# Shaping a minibinder for a patch of mixed charge and grease

How can one small protein cover exposed nonpolar side chains while also satisfying the charged groups beside them? Burying a greasy surface is usually favorable, but stripping water from a carboxylate is costly unless a partner takes its place. This site poses both problems, with tryptophan, methionine and tyrosine lying among acidic residues. It belongs to a polymerase nucleotidyl transferase domain-containing protein from bacterium BMS3Abin04.

Target sequence: MVTRETRLIIKKYILELEKNGLEISKVFLFGSHAYGTPSKDSDIDLLIISPQFDSKDREKYSAILWMATETVDYLIEPIGVGENFFNSNEFSPLLDLVKAKGLEIAA

The starting minibinder, 93 residues long: SEERKREIKRIKKIIRMLKFFINLDDDTLKSLFELILKRFKRYEKKHKATEEFKKLLEKLEEIKKNGQDVDEIRKVLREFIEYFEKLLKELEQ

Every effect reported here rests on how a structure prediction model rates the interface, so structures and outcomes alike are computed rather than measured. Each step alters the best design so far and is compared with it. Substitutions are always in the binder and carry forward only where stated.

## 1. What does R16P do in the first helix?

R16P is predicted to bind worse than the starting design. Binder R16 rests against target W66 and forms a salt bridge with target E77, whereas the proline variant cannot be placed reliably. Losing those contacts and distorting the helix are both plausible causes.

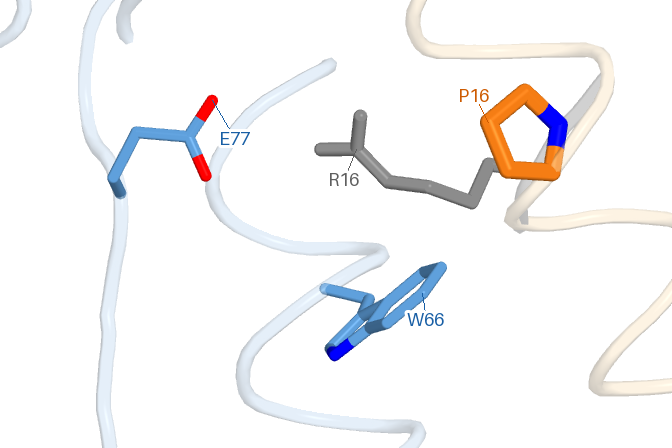
R16P near target W66 and E77, with the old side chain gray, the new one orange and target residues blue. Here and below, any dashes link polar atoms that lie close in one sampled model; a bond that most other predictions lack is treated as absent in the text.

## 2. How does L24Q+R42Q fare?

The pair underperforms in silico. Beforehand, L24 in the binder's loop touches target E59, and R42 in its second helix touches target T71. With two glutamines, the model finds no dependable arrangement, and neither substitution can be singled out.

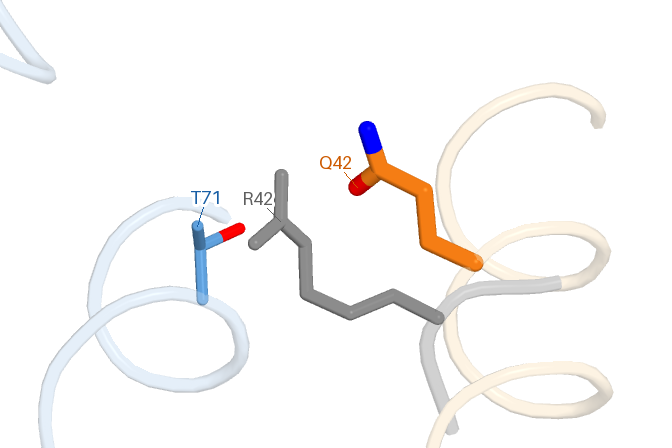
R42Q, one substitution of the pair, beside target T71.

## 3. What follows from E2L, near the start of the chain?

E2L scores about level with the starting design. Binder E2 sits close to target D41, another negative charge, while leucine only grazes that aspartate. Removing the apparent repulsion brings no clear benefit, suggesting that it costs little.

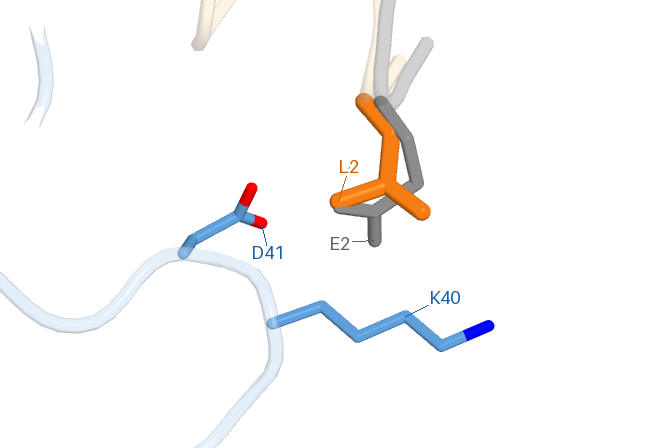
E2L alongside target K40 and D41.

## 4. How does the loop respond to D25S?

D25S outperforms the starting design in silico and is kept. Binder D25 has no consistent target partner, but serine hydrogen-bonds to target E59, with a backbone hydrogen bond also joining the two. A small neutral hydroxyl probably suits this glutamate better than another carboxylate does.

Binder T28 also gains contact with target E59. Farther away, binder R39 leaves target E70 for a salt bridge with target E16 and a hydrogen bond to target T71.

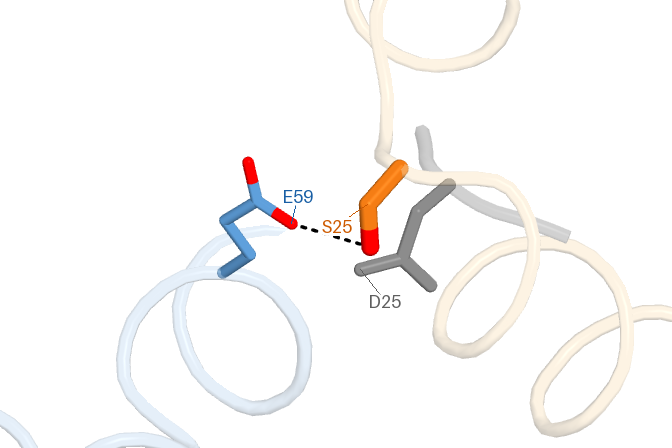
D25S next to target E59.

## 5. What does the charge reversal E2R bring?

E2R leaves predicted binding essentially unchanged, so the best design so far stands. Arginine turns the like-charge pairing with target D41 into a salt bridge, but it also lies against the positive target K40. These effects may cancel, or the position may simply matter little.

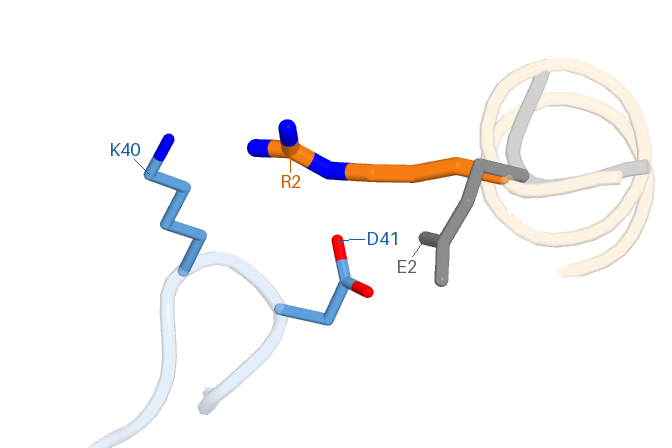
E2R with target K40 and D41.

## 6. What happens with F21Y+L24K?

This variant scores far below the best design so far. Binder F21 had covered target A63 and M67, and binder L24 had leaned on target E59, but the new complex is too uncertain to interpret. Both substitutions add polarity where nonpolar packing may be needed, though their shares of the loss are unknown.

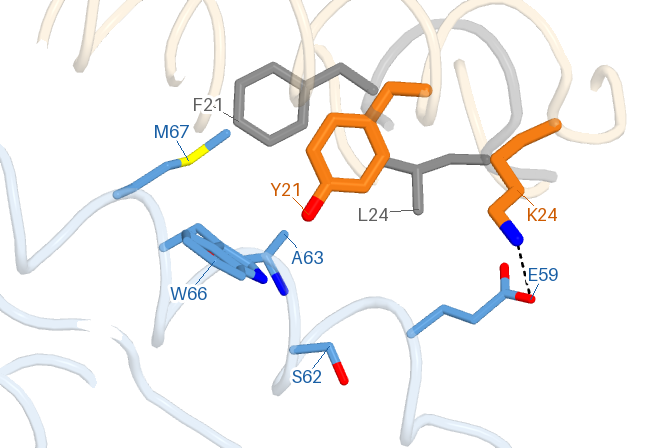
F21Y+L24K with target E59, S62, A63, W66 and M67.

## 7. How does R10H affect the first helix?

R10H is predicted to bind far better and carries forward. Binder R10 contacts only target Y74. Histidine preserves that contact while also nestling against target E70 and hydrogen-bonding to it. Nearby, binder R6 adds packing against target D41 and a backbone hydrogen bond with target Y74.

The compact ring plausibly serves both neighbors, offering a flat surface to the tyrosine and a hydrogen-bond donor to the glutamate.

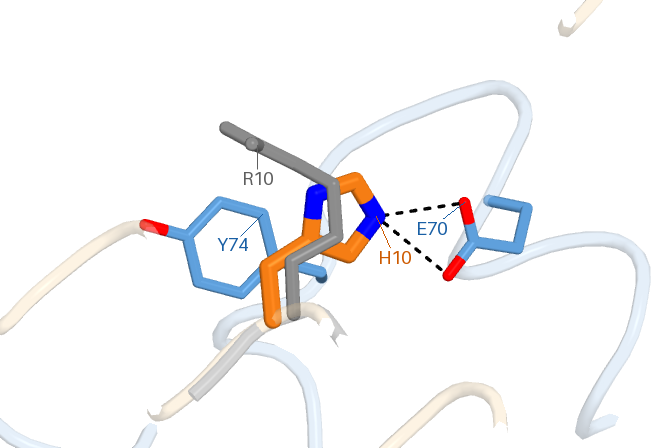
R10H beside target E70 and Y74.

## 8. What is the effect of R6E?

R6E scores below the best design so far. Binder R6 packs against target D41 and pairs with its charge. Glutamate keeps the backbone hydrogen bond with target Y74 but sets one acid beside another. That exchange likely explains the decline, despite a new contact between binder K9 and target Y74.

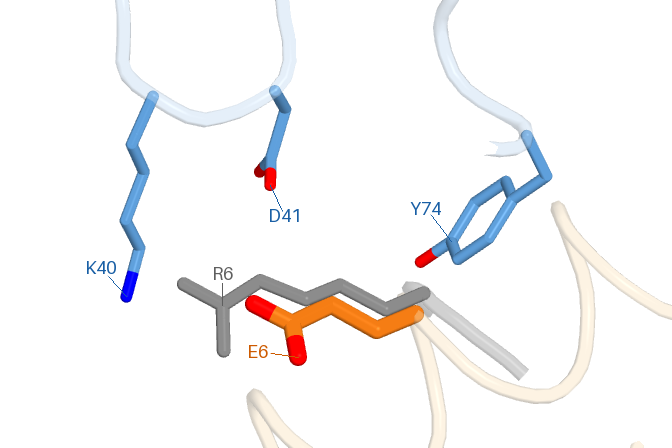
R6E near target K40, D41 and Y74.

## 9. What does L24F do in the loop?

L24F underperforms by a wide margin in silico. Phenylalanine retains leucine's contact with target E59 and reaches target A63, as binder L32 now does too. However, binder M17 loses target M67, binder F20 loses target A63, and binder R39 loses its hydrogen bond to target T71. The larger ring may be gaining room at its neighbors' expense.

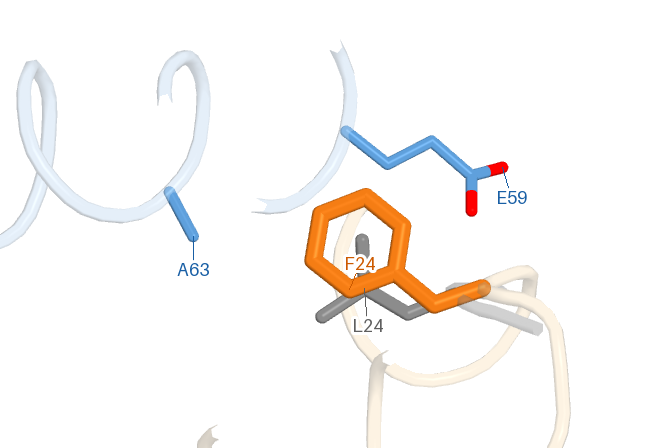
L24F with target E59 and A63.

## 10. How does F21L compare?

F21L scores above the best design so far and is retained. Where phenylalanine touches target A63 and M67, leucine touches only the methionine, and binder L24 takes up the alanine. A smaller nonpolar side chain may let this cluster settle more comfortably.

Binder K13 shifts as well. It gains a salt bridge with target D43 and packing against target E77, while giving up packing against target W66 and T69 and a hydrogen bond to the backbone of target I76.

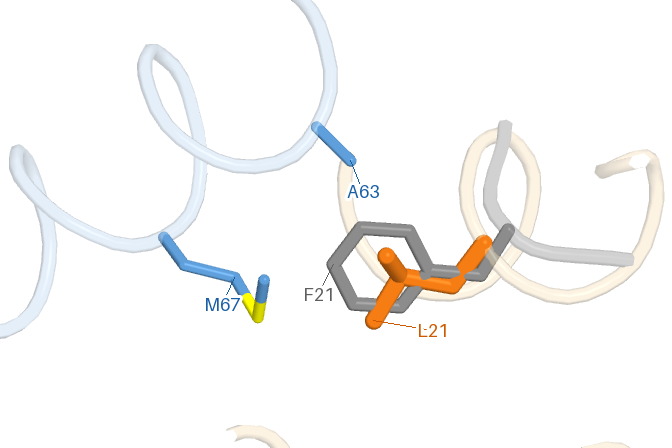
F21L beside target A63 and M67.

## 11. What does R42I change in the second helix?

R42I performs much the same in silico and is not adopted. Isoleucine drops arginine's contact with target T71 and finds no lasting partner. Meanwhile, binder L35 meets target N20 and binder K46 hydrogen-bonds to the backbone of target T71, which may compensate.

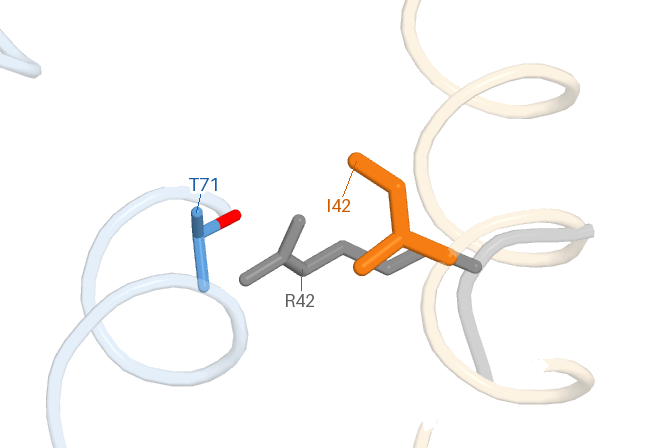
R42I near target T71.

## 12. What comes of L32D?

L32D is predicted to bind far worse. Binder L32 lies against target K60, I64 and M67, and with aspartate there the model cannot settle on a trustworthy complex. A short, charged side chain is probably a poor match for this largely nonpolar surface, even with a lysine nearby.

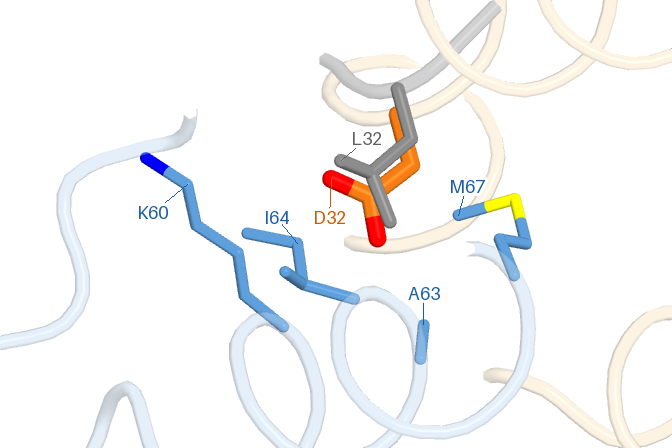
L32D with target K60, A63, I64 and M67.

## 13. How does the design respond to R16L+L21V?

The combination scores far below the best design so far. Binder L16 lacks arginine's salt bridge with target E77 and only brushes target W66. Binder V21 loses leucine's packing against target M67 and scarcely reaches target A63.

Despite some new contacts elsewhere, the salt bridge from binder K13 to target D43 also disappears, as do some loop contacts. Both replacements may be too short, but their effects cannot be separated.

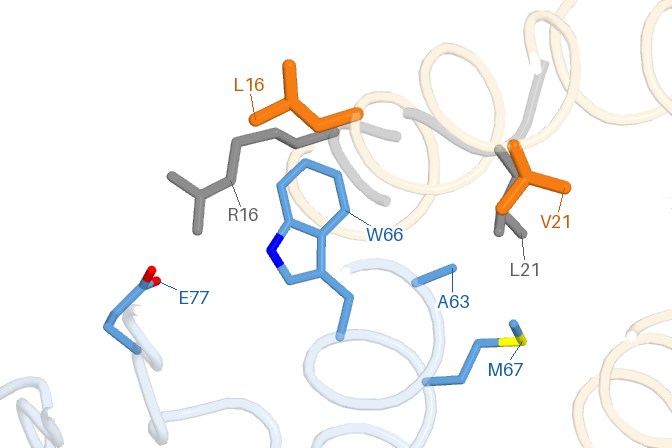
R16L+L21V with target A63, W66, M67 and E77.

## 14. What is the result of K13T?

K13T underperforms heavily in silico. Binder K13 forms salt bridges with target D43 and E77 and hydrogen-bonds to the backbone of target Y74. Threonine keeps only packing against that tyrosine, and binder R6, K9 and I36 also lose contacts. Lysine's reach and positive tip appear important between these two acids.

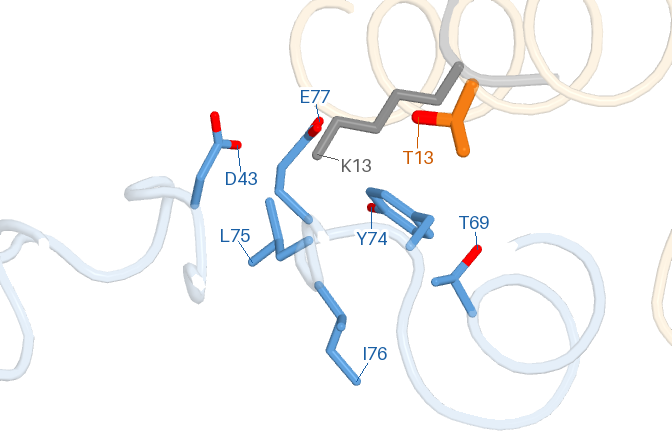
K13T among target D43, T69, Y74, L75, I76 and E77.

## 15. Where does F20M leave the design?

F20M roughly ties the best design so far, so phenylalanine stays. Its ring contacts target S62 and A63, whereas methionine contacts target A63 and W66, and binder L21 slips away from target M67. This looks like one adequate packing arrangement replacing another.

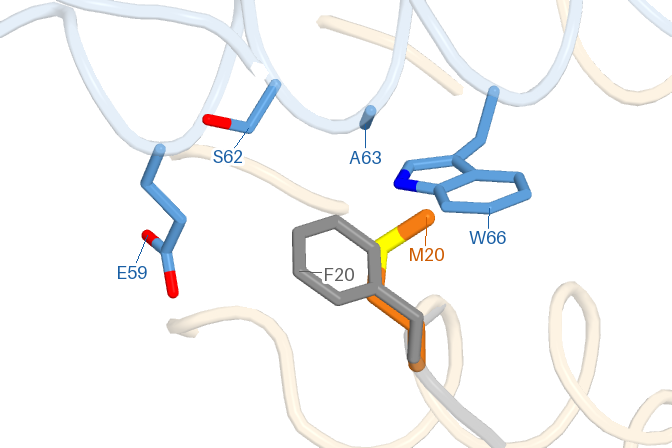
F20M near target E59, S62, A63 and W66.

## 16. How does I14V fare?

I14V makes little difference to predicted binding and is left out. Binder I14 rests on target E70, which the shorter valine hardly reaches. Binder Y43 gains contact with the same glutamate, possibly making up the loss.

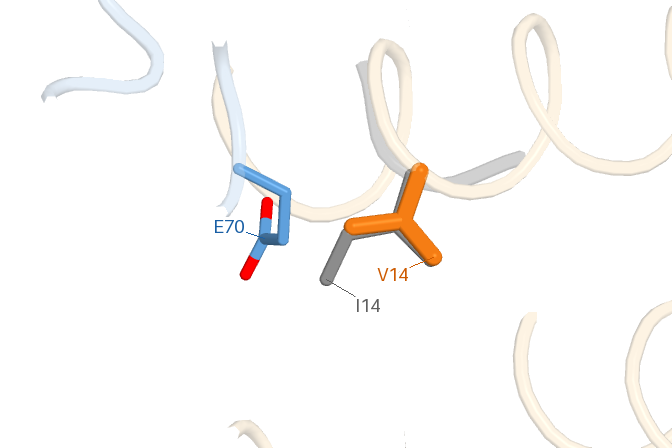
I14V beside target E70.

## 17. What happens with E2R+R39V?

The pair outperforms the best design so far in silico, and both substitutions are kept. The like-charge pairing of binder E2 with target D41 goes, and R2 has no regular partner. Binder V39 trades arginine's polar links to target E16 and T71 for packing against target M67 and E70, while binder L35 gains target N20.

Because E2R alone is neutral in step 5, R39V is the likelier contributor, perhaps by extending the nonpolar cover over the methionine. That comparison uses an earlier design, however, and R39V is not tested alone.

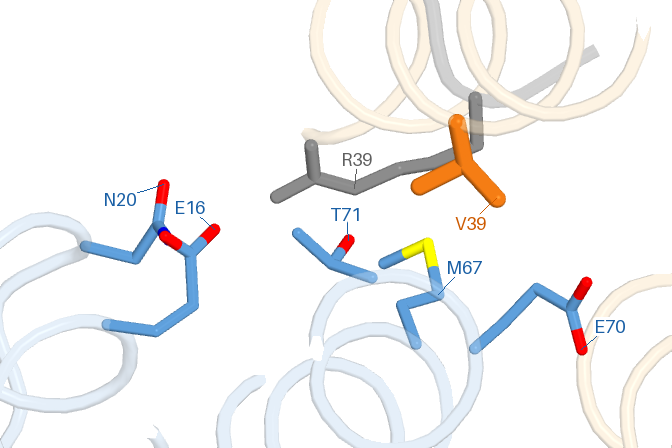
R39V with target E16, N20, M67, E70 and T71.

## 18. What does R16Y+M17S do?

This variant is predicted to bind much worse. Binder Y16 still lies against target W66 but cannot replace arginine's salt bridge with target E77. Binder M17 had spanned target W66 and M67, whereas serine merely skims the tryptophan. Binder K9 and K13 lose contacts too. Lost charge pairing and lost nonpolar cover could each contribute.

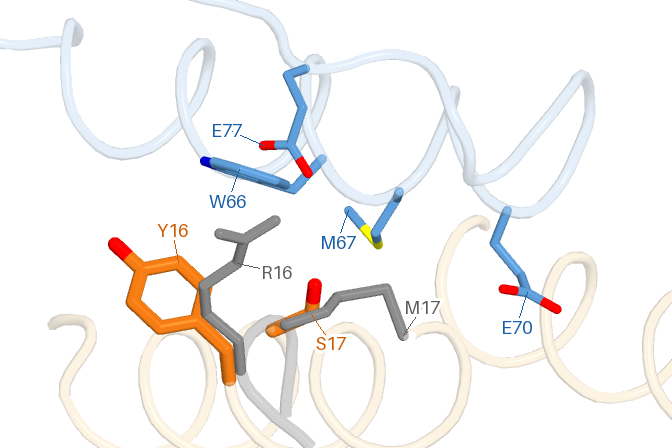
R16Y+M17S near target W66, M67, E70 and E77.

## 19. How does S31T compare?

S31T scores on a par with the best design so far and is not carried forward. Serine and threonine both make only glancing contact with target K60, so the added methyl group seems to have little to engage.

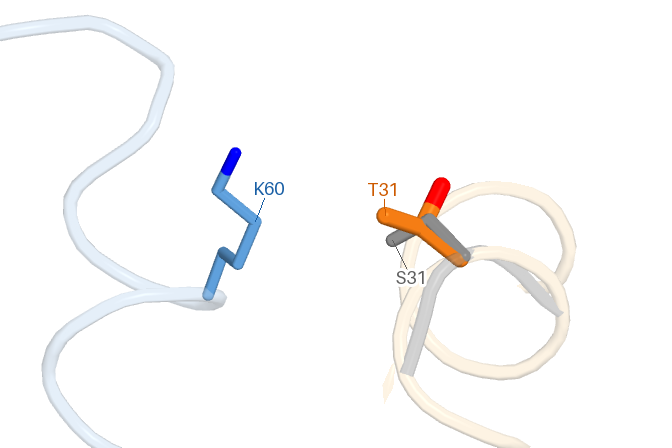
S31T beside target K60.

## Which design comes out ahead?

The overall best carries E2R+R10H+F21L+D25S+R39V. It is predicted to bind far better than the start, and its interface is modelled with confidence.

Final sequence: SRERKREIKHIKKIIRMLKFLINLSDDTLKSLFELILKVFKRYEKKHKATEEFKKLLEKLEEIKKNGQDVDEIRKVLREFIEYFEKLLKELEQ

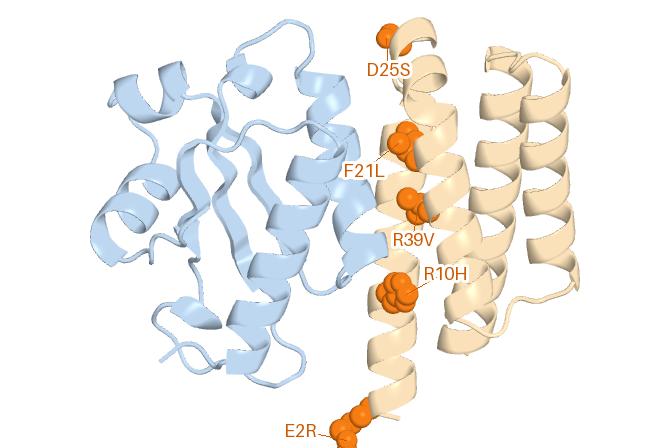
The whole final complex, with the target pale blue, the binder pale orange and side chains that differ from the start as orange spheres.

## What does this target want from a binder?

The predictions favor long, positive side chains along the first helix. Binder R6, K9, K13 and R16 meet target D41, D43 and E77, with the clearest evidence at positions 6 and 13. More compact polar residues are favored at two other binder positions: histidine at 10, against target E70 and Y74, and serine at 25, beside target E59.

Around target A63, I64, W66 and M67, the predictions favor nonpolar cover from binder M17, F20, L21, L24, L32, L35, I36 and V39, although 35 and 36 are never varied. Size seems to matter, since leucine scores above phenylalanine at both 21 and 24. Binder positions 2, 14, 20, 31 and 42 tolerate the single substitutions tried, with no clear gain.

The computed results argue against acids at binder positions 6 and 32, threonine at 13, proline at 16 and a bulky ring at 24. Less directly, the paired substitutions caution against shrinking the side chains at 17 and 21 or making the nonpolar cluster more polar.